# Designing a Minibinder Against RuvC: Reading the Interface Edit by Edit

## The surface being covered

The target is Holliday junction resolvase RuvC from unclassified Cloacibacillus, a member of a bacterial enzyme family that cuts four-way DNA junctions. The binder, a 65-residue minibinder, covers a surface of mixed character: a greasy patch built from helices and a neighboring loop, bordered by lysines and arginines. Every structure and outcome here is a computed prediction; none has been measured in the laboratory.

Target sequence: MRKEKEKKMSGKVTIGVDLGAKGGIAVLETATDKRLIVLLAAPAPRDAMELRALGEKLSLYFSEYRCRAYIEHVHAMPRQGVSSMFSFGRSVGIWEGFLGAWGVRCEYVAPQKWQKLTAPMAGLTTKDRSIRFAAAAFPNTPLVPKGARKPSDGIADALCIAYYGAKTREAAEQEAAK

Starting binder sequence: GDEKLEKIAKKLKGMDPEDAEIIMRVFKEAMEAVDENDDDESPDEAAAAIDEVLEDLLFLMEFIS

Predicted starting complex, target first:
């Protein structure tokens, strides 16, 4: 039996997270007419104050929308440095702690899965695929952070991950409704 | 080739307008990227690059539809 309370909510919110200090977060709303609305696209918080500010910006969405987060699954590579592995582990812990405290379910996605969305840009170096895809898919969303001169890979990757998550949620709902 | 382009056109007609608009922008950007890299490419290399874009676009369309 469907919950009557869920019929009163405005829509779904999908969060995409690109891990690491140079990563980012993107927040998409799927409206009832299936339009995708970019609510936020920003660099990863640098410290606790920026994380608190992020929570304040998103608190109403966390409390009133059906939220789900998609976090890139990262695992150690044979030649990856100890400092890099520690930094990614810290990033995962921060995001899981933050989102979990708000009751947001976290899903993990392998890079290979969400990166397939950027495949039409294959005539480019891997470096710019997410930036070009995100610019095409979300043309009104700035990719250059405040004070930066170039688009952020972290913001672009987060947008691609969030887009993957939103479409994955939509497909799962269609399958369950059969 | 021409078969893939016809398949893309058919899929676009069946898509939600918002999704179709995203696909069209992605297609435009992908084709501009091919043009940027085609300085001294042979006709066969250019055709292969275009064919790969069309195949990848069909995958994206299948995923989001």
């Amino acid at each position: 039996m469907r919950k009557e309370k869920e019929k009163k909510m405005s829509g779904k919110v999908t969060i995409g997270v690109d891990l690491g200090a140079k990563g980012g977060i993107a927040v998409l709303e799927t409206a009832t007419d299936k339009r995708l609305i970019v609510l936020l696209a920003a660099p990863a918080p640098r410290d606790a104050m920026e994380l608190r500010a992020l929570g304040e910006k998103l608190s109403l969405y966390f409390s009133e929308y059906r939220c789900r987060a998609y976090i890139e699954h990262v695992h150690a590579m044979p030649r990856q440095g100890v400092s890099s592995m520690f930094s990614f582990g810290r990033s995962v812990g921060i995001w899981e702690g933050f989102l979990g405290a708000w009751g947001v379910r976290c899903e993990y996605v392998a890079p290979q899965k969400w990166q397939k969305l950027t495949a039409p840009m294959a005539g480019l170096t891997t470096k710019d695929r997410s930036i070009r895809f995100a610019a095409a898919a979300f043309p009104n969303t700035p990719l250059v952070p405040k004070g930066a001169r170039k688009p952020s890979d972290g913001i672009a990757d987060a947008l691609c991950i969030a887009y993957y998550g939103a479409k994955t949620r939509e497909a799962a709902e269609q399958e369950a409704a059969k | 080739g021409d078969e893939k382009l016809e398949k893309i056109a058919k899929k676009l007609k069946g898509m939600d307008p918002e999704d179709a608009e995203i696909i069209m922008r992605v297609f435009k950007e992908a084709m501009e990227a091919v043009d940027e890299n085609d300085d001294d490419e042979s006709p066969d290399e250019a055709a292969a690059a275009i064919d790969e874009v069309l195949e990848d676009l069909l995958f994206l369309m299948e995923f989001i539809s």

Two binder helices do most of the work. On helix 2, I22 and V26 lie against the target's A137, P120, M121 and F133, while R25 hydrogen-bonds to the backbone of A136 and A137. On helix 3, L60, F63 and I64 cover the target's L117, Y163, Y164 and K167. Around this core, binder acids pair with target bases: D16 with K34, D19 with K167, and both E29 and E36 with R132.

## Helix 3 over P120 and the tyrosine helix

The first mutant carries L57F. In the starting design, L57 on helix 3 only grazes the target's P120. In silico, the mutant performs about level with the starting design, which is therefore kept. F57 now rests against P120, but V26 on helix 2 gives up its own contact there, so the larger ring may simply replace one greasy contact with another.

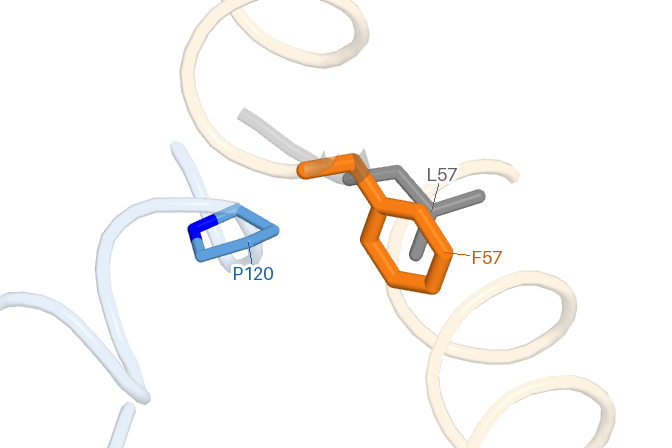
The edit L57F beside the target's P120, with the old side chain gray, the new one orange and the target's residues blue. The close-ups each come from a single predicted structure, whose polar contacts are dashed; a bond that most other predictions lack is treated as absent in the text.

The next mutant joins F63Y/I64V, near the end of helix 3. F63 lies against the target's L117, Y164 and K167; I64 touches Y163 and K167. This mutant outperforms the starting design by a wide margin in silico, and both edits are carried forward. Y63 keeps the aromatic contacts and adds a hydrogen bond to T168, while V64 holds the same two neighbors as before. The edits arrive together, so the gain cannot be assigned to either.

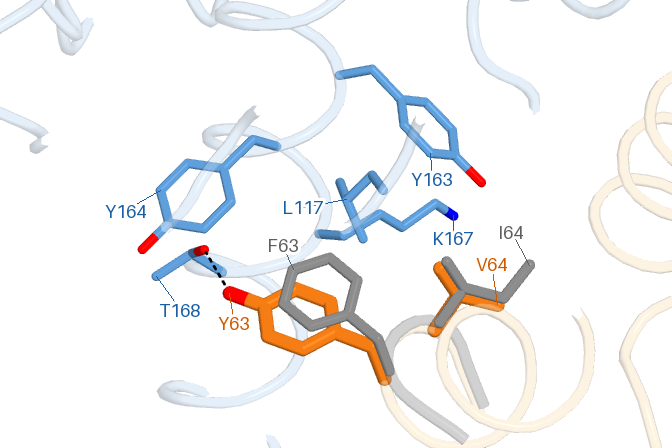
The edits F63Y and I64V beside the target's L117, Y163, Y164, K167 and T168.

D56V/V64E comes next. D56 sits on helix 3 against the target's A119 and P120, and V64 covers Y163 and K167. The mutant underperforms the best design so far in silico. V56 reaches L117 and P120, but E64 has no lasting contact, the binder shifts, and the salt bridges from D16 to K34 and from D19 to K167 disappear. A charged side chain probably suits the greasy face of Y163 poorly, though the pair leaves the blame shared.

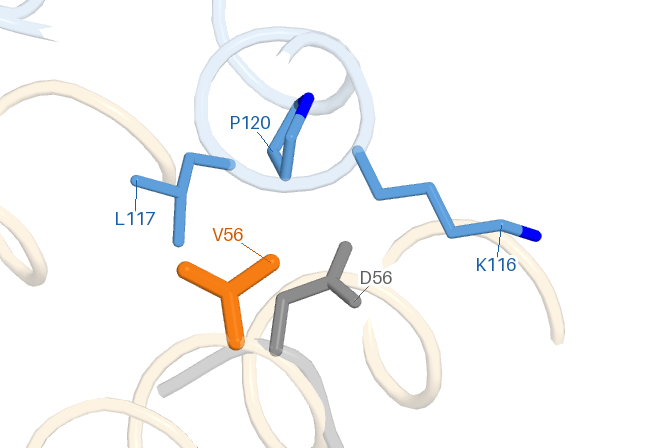
The edit D56V near the target's K116, L117 and P120, with the old binder laid onto the new pose.

## The middle of helix 2 and its neighbor on helix 3

I22Y/A33E changes two helix 2 positions. I22 lies against the target's A137 and Y163, and A33 against L124. The mutant underperforms by a wide margin in silico, and the model no longer settles on a trustworthy placement, so no new contacts can be read. One plausible reason is size: both new side chains are bulkier than those they replace.

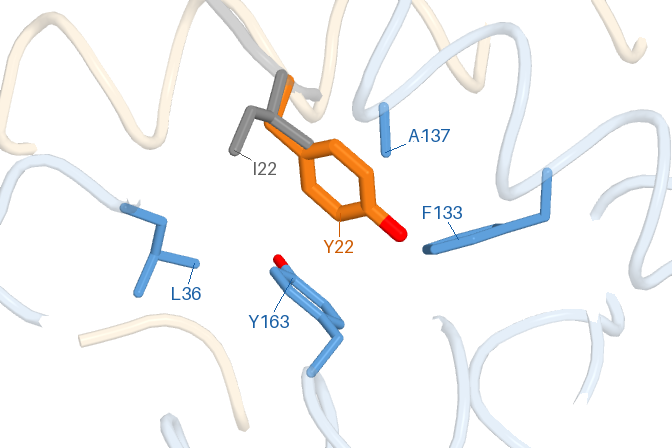
The edit I22Y near the target's L36, F133, A137 and Y163, with the mutant laid onto the earlier design's pose.

D56G stands alone, removing the acidic side chain that rests on the target's A119 and P120. The mutant outperforms the best design so far in silico, and G56 is carried forward. The glycine itself hardly meets the target, yet L57 and L60 now both reach P120, and A30 reaches M121. Taking away a charged group beside a nonpolar patch may let these greasy neighbors sit closer.

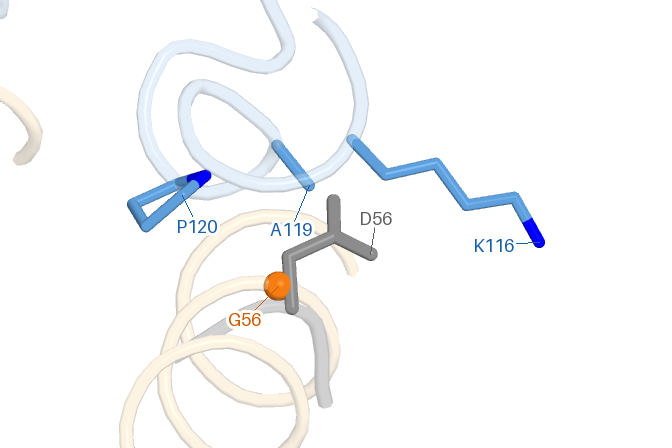
The edit D56G near the target's K116, A119 and P120.

R25H, also a single edit, replaces the helix 2 arginine that hydrogen-bonds to the backbone of the target's A136 and A137 and lies against A136 and P139. The mutant underperforms in silico. H25 keeps the bond to A136 but loses the one to A137, along with the contact to P139. The shorter side chain probably cannot cover as much of this stretch.

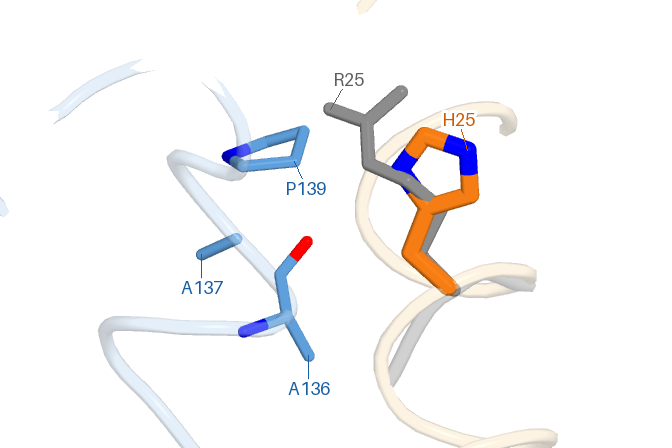
The edit R25H near the target's A136, A137 and P139.

## The charged rim and the greasy core

E18I/E36R alters two acids on helix 2. E18 rests against the target's R35, and E36 forms a salt bridge with R132. In silico, the mutant underperforms the best design so far. I18 touches both K34 and R35, but R36 now places a positive charge near the positive R132, and Y63 loses its contact with K167. Repulsion at R132 is the likelier cost, although the pair does not prove it.

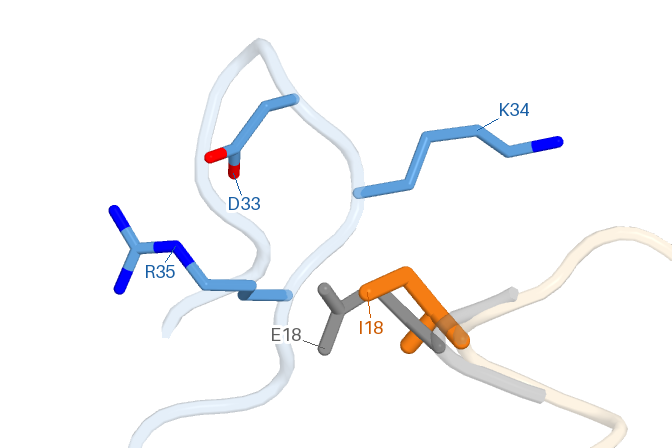
The edit E18I near the target's D33, K34 and R35.

R25H returns in R25H/L60Y. R25 holds the same backbone bonds as before, while L60 on helix 3 is buried against the target's L117, P120 and F133. The mutant underperforms by a large margin in silico, with no dependable placement from which to read contacts. R25H alone is already unfavorable; L60Y may add to the harm by putting a larger, more polar side chain into a greasy spot.

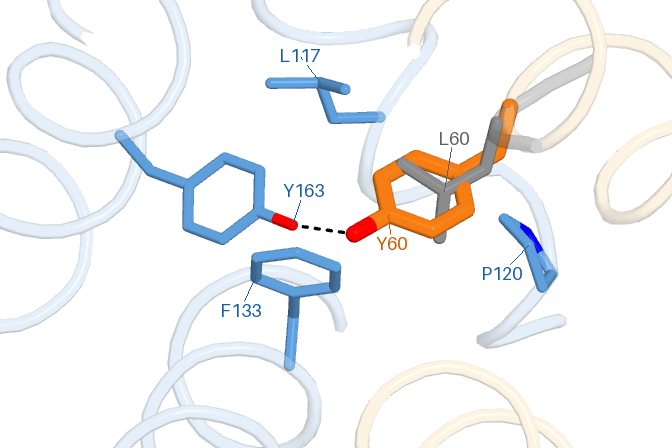
The edit L60Y near the target's L117, P120, F133 and Y163.

L57V trims the helix 3 leucine that now lies against the target's P120. In silico, the mutant is about even with the best design so far, which stays unchanged. V57 still touches P120, so this contact appears to tolerate a smaller greasy side chain.

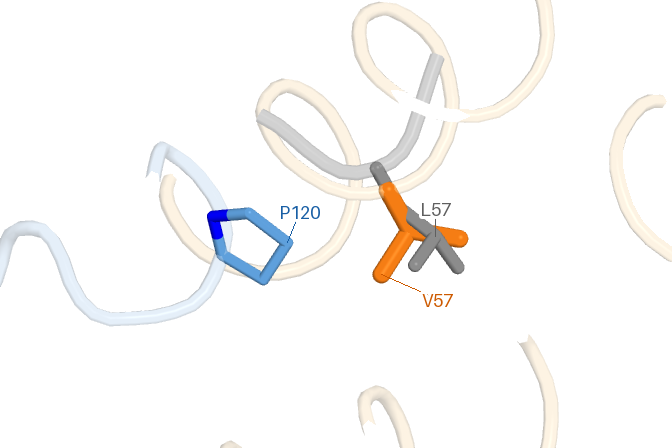
The edit L57V beside the target's P120.

E32P/G56V places a proline within helix 2, where E32 only skims the target's R132, and a valine at G56, which hardly meets A119 and P120. The mutant falls far behind the best design so far in silico, and its placement is too uncertain to interpret. Proline commonly disrupts the middle of a helix, which may be the main fault, but the valine cannot be cleared.

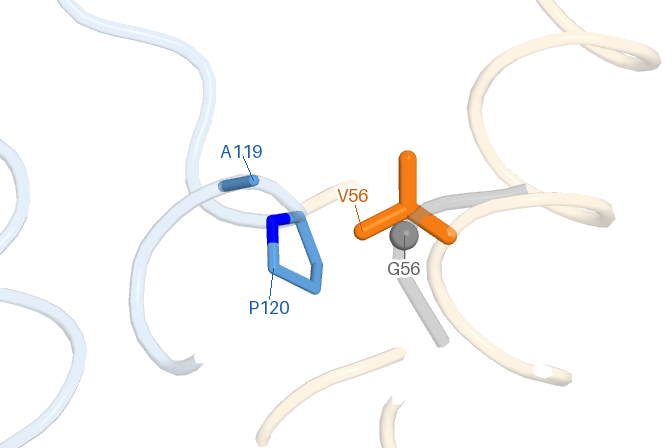
The edit G56V near the target's A119 and P120.

## The two ends of helix 3 and the glycine loop

A49L/Y63F touches both ends of the helix 3 contact. A49 has no lasting contact with the target; Y63 lies against L117, Y164 and K167 and hydrogen-bonds to T168. The mutant outperforms the best design so far in silico, and both edits are carried forward, returning position 63 to its original phenylalanine. L49 gains the target's A122, and nearby E52 reaches A122 and forms a salt bridge with R129. F63 keeps its three neighbors without the bond to T168, so that bond seems dispensable here. The new contacts around L49 are a likely source of the gain, though the edits are not separated.

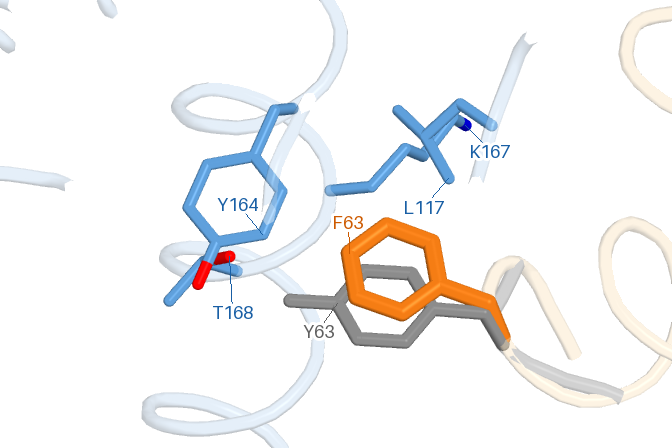
The edit Y63F near the target's L117, Y164, K167 and T168.

N37K/L57I pairs the end of helix 2 with the P120 contact. N37 only brushes the target's G123 and L124, while L57 lies against P120. In silico, there is little to choose between this mutant and the best design so far, which is retained. K37 gains a hydrogen bond to the backbone of G123, and I57 keeps P120. The extra bond brings no visible advantage, perhaps because it lies at the edge of the interface.

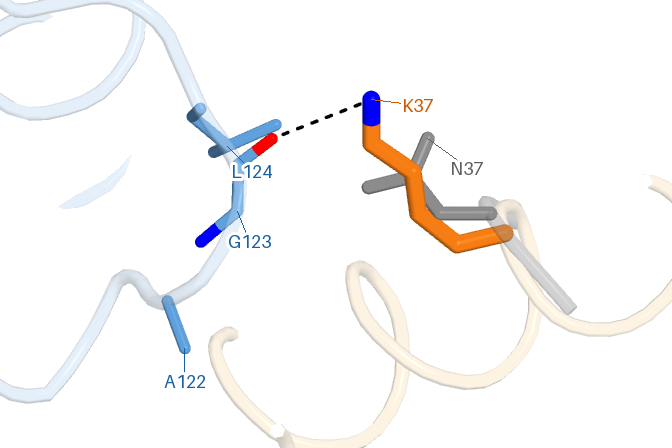
The edit N37K near the target's A122, G123 and L124.

## Around R132

E29V/V64N alters one position on each helix. E29 lies against the target's M121, R132 and A136 and forms a salt bridge with R132; V64 covers Y163 and K167. The mutant underperforms by a wide margin in silico. V29 keeps all three neighbors but cannot make the salt bridge. N64 gains hydrogen bonds to Y163 and K167, yet the bridge from E52 to R129 is lost as well. Missing charge pairs are a reasonable explanation, with the two edits' shares unknown.

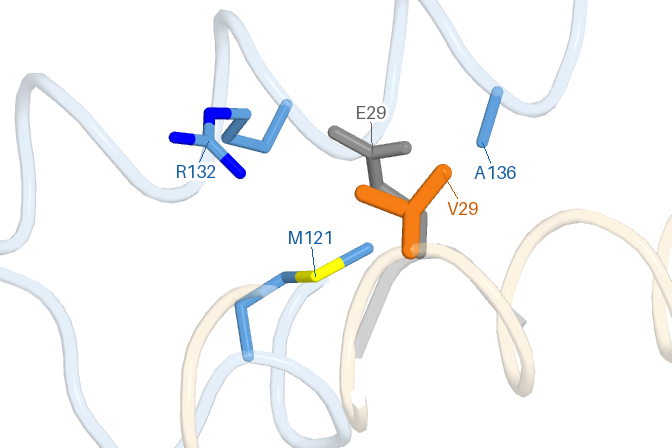
The edit E29V near the target's M121, R132 and A136.

E36F/F63L removes the other acid paired with the target's R132 and replaces the phenylalanine that covers L117, Y164 and K167. The mutant underperforms in silico. F36 finds no lasting contact, and L63 keeps L117 and Y164 but loses K167. Losing both a charge pair and an aromatic ring probably weakens the predicted interface, but neither loss is isolated.

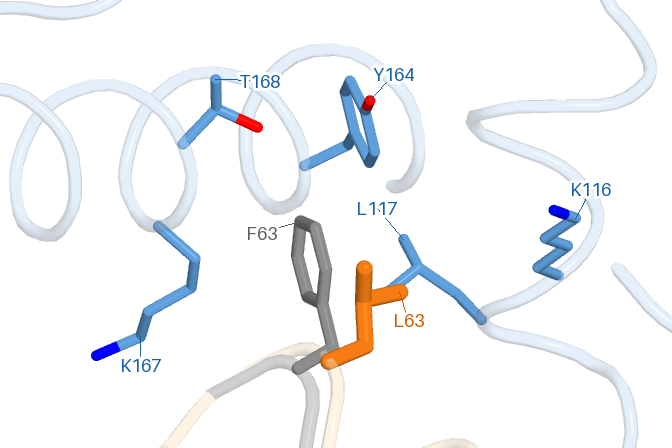
The edit F63L near the target's K116, L117, Y164, K167 and T168.

A33V/F59D combines a helix 2 alanine that lightly touches the target's L124 and R132 with a helix 3 phenylalanine resting on K116. In silico, the mutant roughly ties with the best design so far, which stays in place. V33 settles against L124 and R132, while D59 makes no lasting contact. The valine's gain may offset the lost ring, or neither contact may matter much.

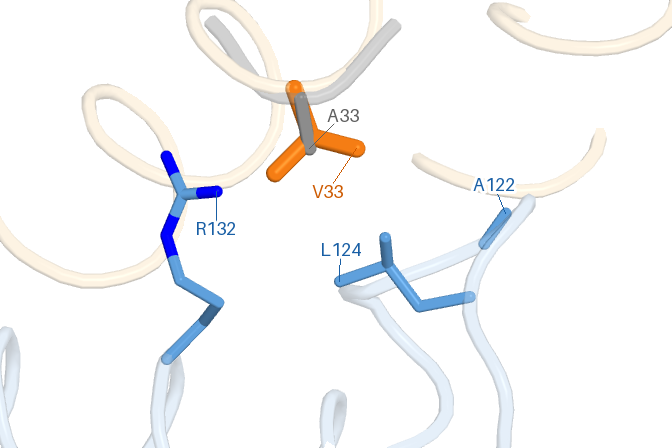
The edit A33V near the target's A122, L124 and R132.

## The outer edges

A47E/V53T changes two helix 3 positions: A47, which has no lasting contact, and V53, which only brushes the target's P120 and A122. The mutant underperforms in silico. E47 still touches nothing, and T53 gains a hydrogen bond to the backbone of P120. Elsewhere, V26 loses M121 and E52 loses its bridge to R129. These losses fit the result, but the contacts do not show why the edits cause them.

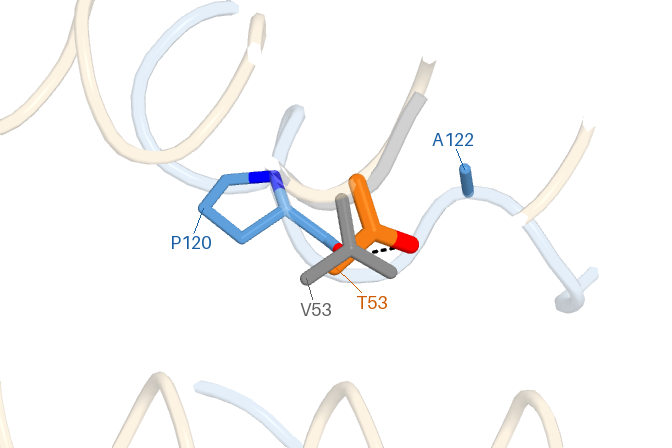
The edit V53T near the target's P120 and A122.

E18D/N37K shortens the helix 2 acid resting on the target's R35 and again places lysine near G123 and L124. In silico, the mutant is about equal to the best design so far, which is kept. D18 still touches R35 and K37 bonds to the backbone of G123, but D16 loses its bridge to K34. Gain and loss may roughly cancel at this rim.

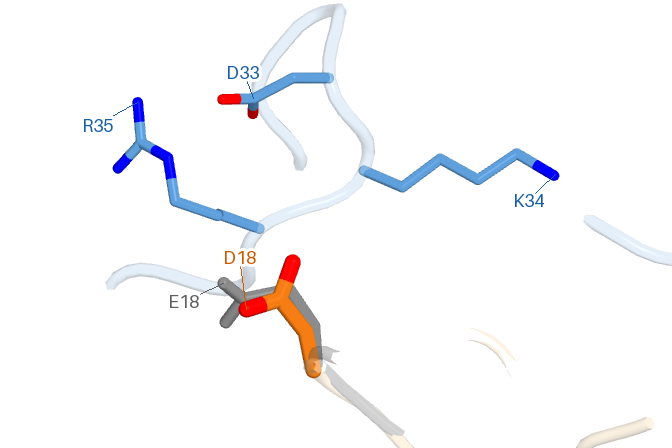
The edit E18D near the target's D33, K34 and R35.

A30V/F63H enlarges the helix 2 alanine lying against the target's P120 and M121 and replaces the helix 3 phenylalanine on L117, Y164 and K167. The mutant underperforms by a wide margin in silico. V30 adds L124, but H63 contacts only K116, and R25, V26 and E29 each lose a neighbor. The more polar histidine probably replaces phenylalanine poorly, while the added bulk at position 30 may also contribute.

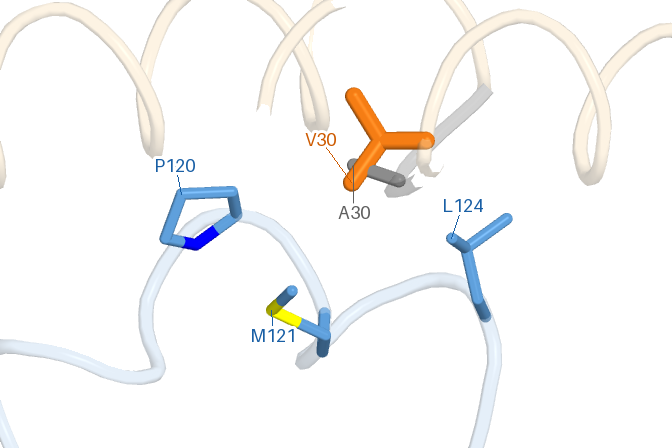
The edit A30V near the target's P120, M121 and L124.

## The complete interface

The best design overall is the one carrying A49L, D56G and I64V relative to the start, with phenylalanine at position 63. It outperforms the starting design by a wide margin in silico.

Final binder sequence: GDEKLEKIAKKLKGMDPEDAEIIMRVFKEAMEAVDENDDDESPDEAAALIDEVLEGLLFLMEFVS

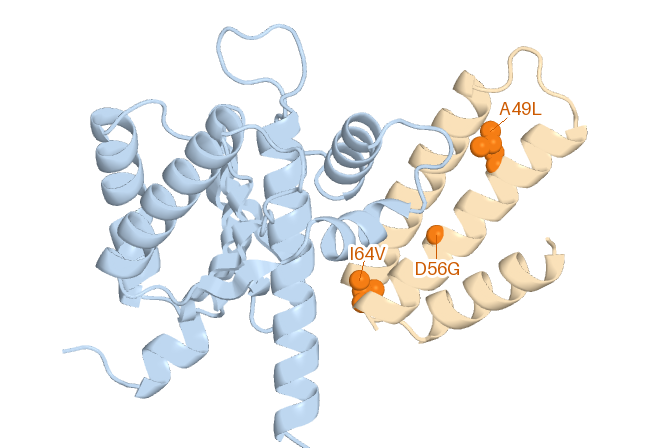
The whole final complex, with the target pale blue, the binder pale orange, and the side chains that differ from the start, at positions 49, 56 and 64, as orange spheres.

## What this target wants from a binder

The predictions favor a greasy core on two helices, framed by acids. On helix 2, I22 and V26 fill the space near the target's A137, P120, M121 and F133, and R25 should stay: changing it alone to histidine is unfavorable. On helix 3, L60 and an aromatic residue at 63 cover L117 and its surroundings. Phenylalanine and tyrosine both appear in improved designs, while leucine and histidine appear only in weaker pairs.

Position 64 favors a nonpolar side chain against Y163 and K167; glutamate and asparagine both occur in losing pairs. Position 56 favors glycine over aspartate, the clearest single gain. Position 57 needs only something greasy against P120, since leucine, phenylalanine, valine and isoleucine all perform similarly. Leucine at 49 is promising, though it was tried only alongside another edit.

Around the core, the target's bases call for acids: E29 and E36 facing R132, E52 facing R129, and D16 and D19 facing K34 and K167. The rim is more forgiving at 18, where aspartate does about as well as glutamate, and lysine at 37 adds a bond without a predicted benefit.

What to avoid follows from the same pattern: positive charge beside R132, charged or strongly polar groups against Y163, and proline within helix 2. Extra bulk at 22 or 30 also looks risky. Most of these warnings come from paired edits, so they are best treated as guides for single-edit tests, not as settled rules.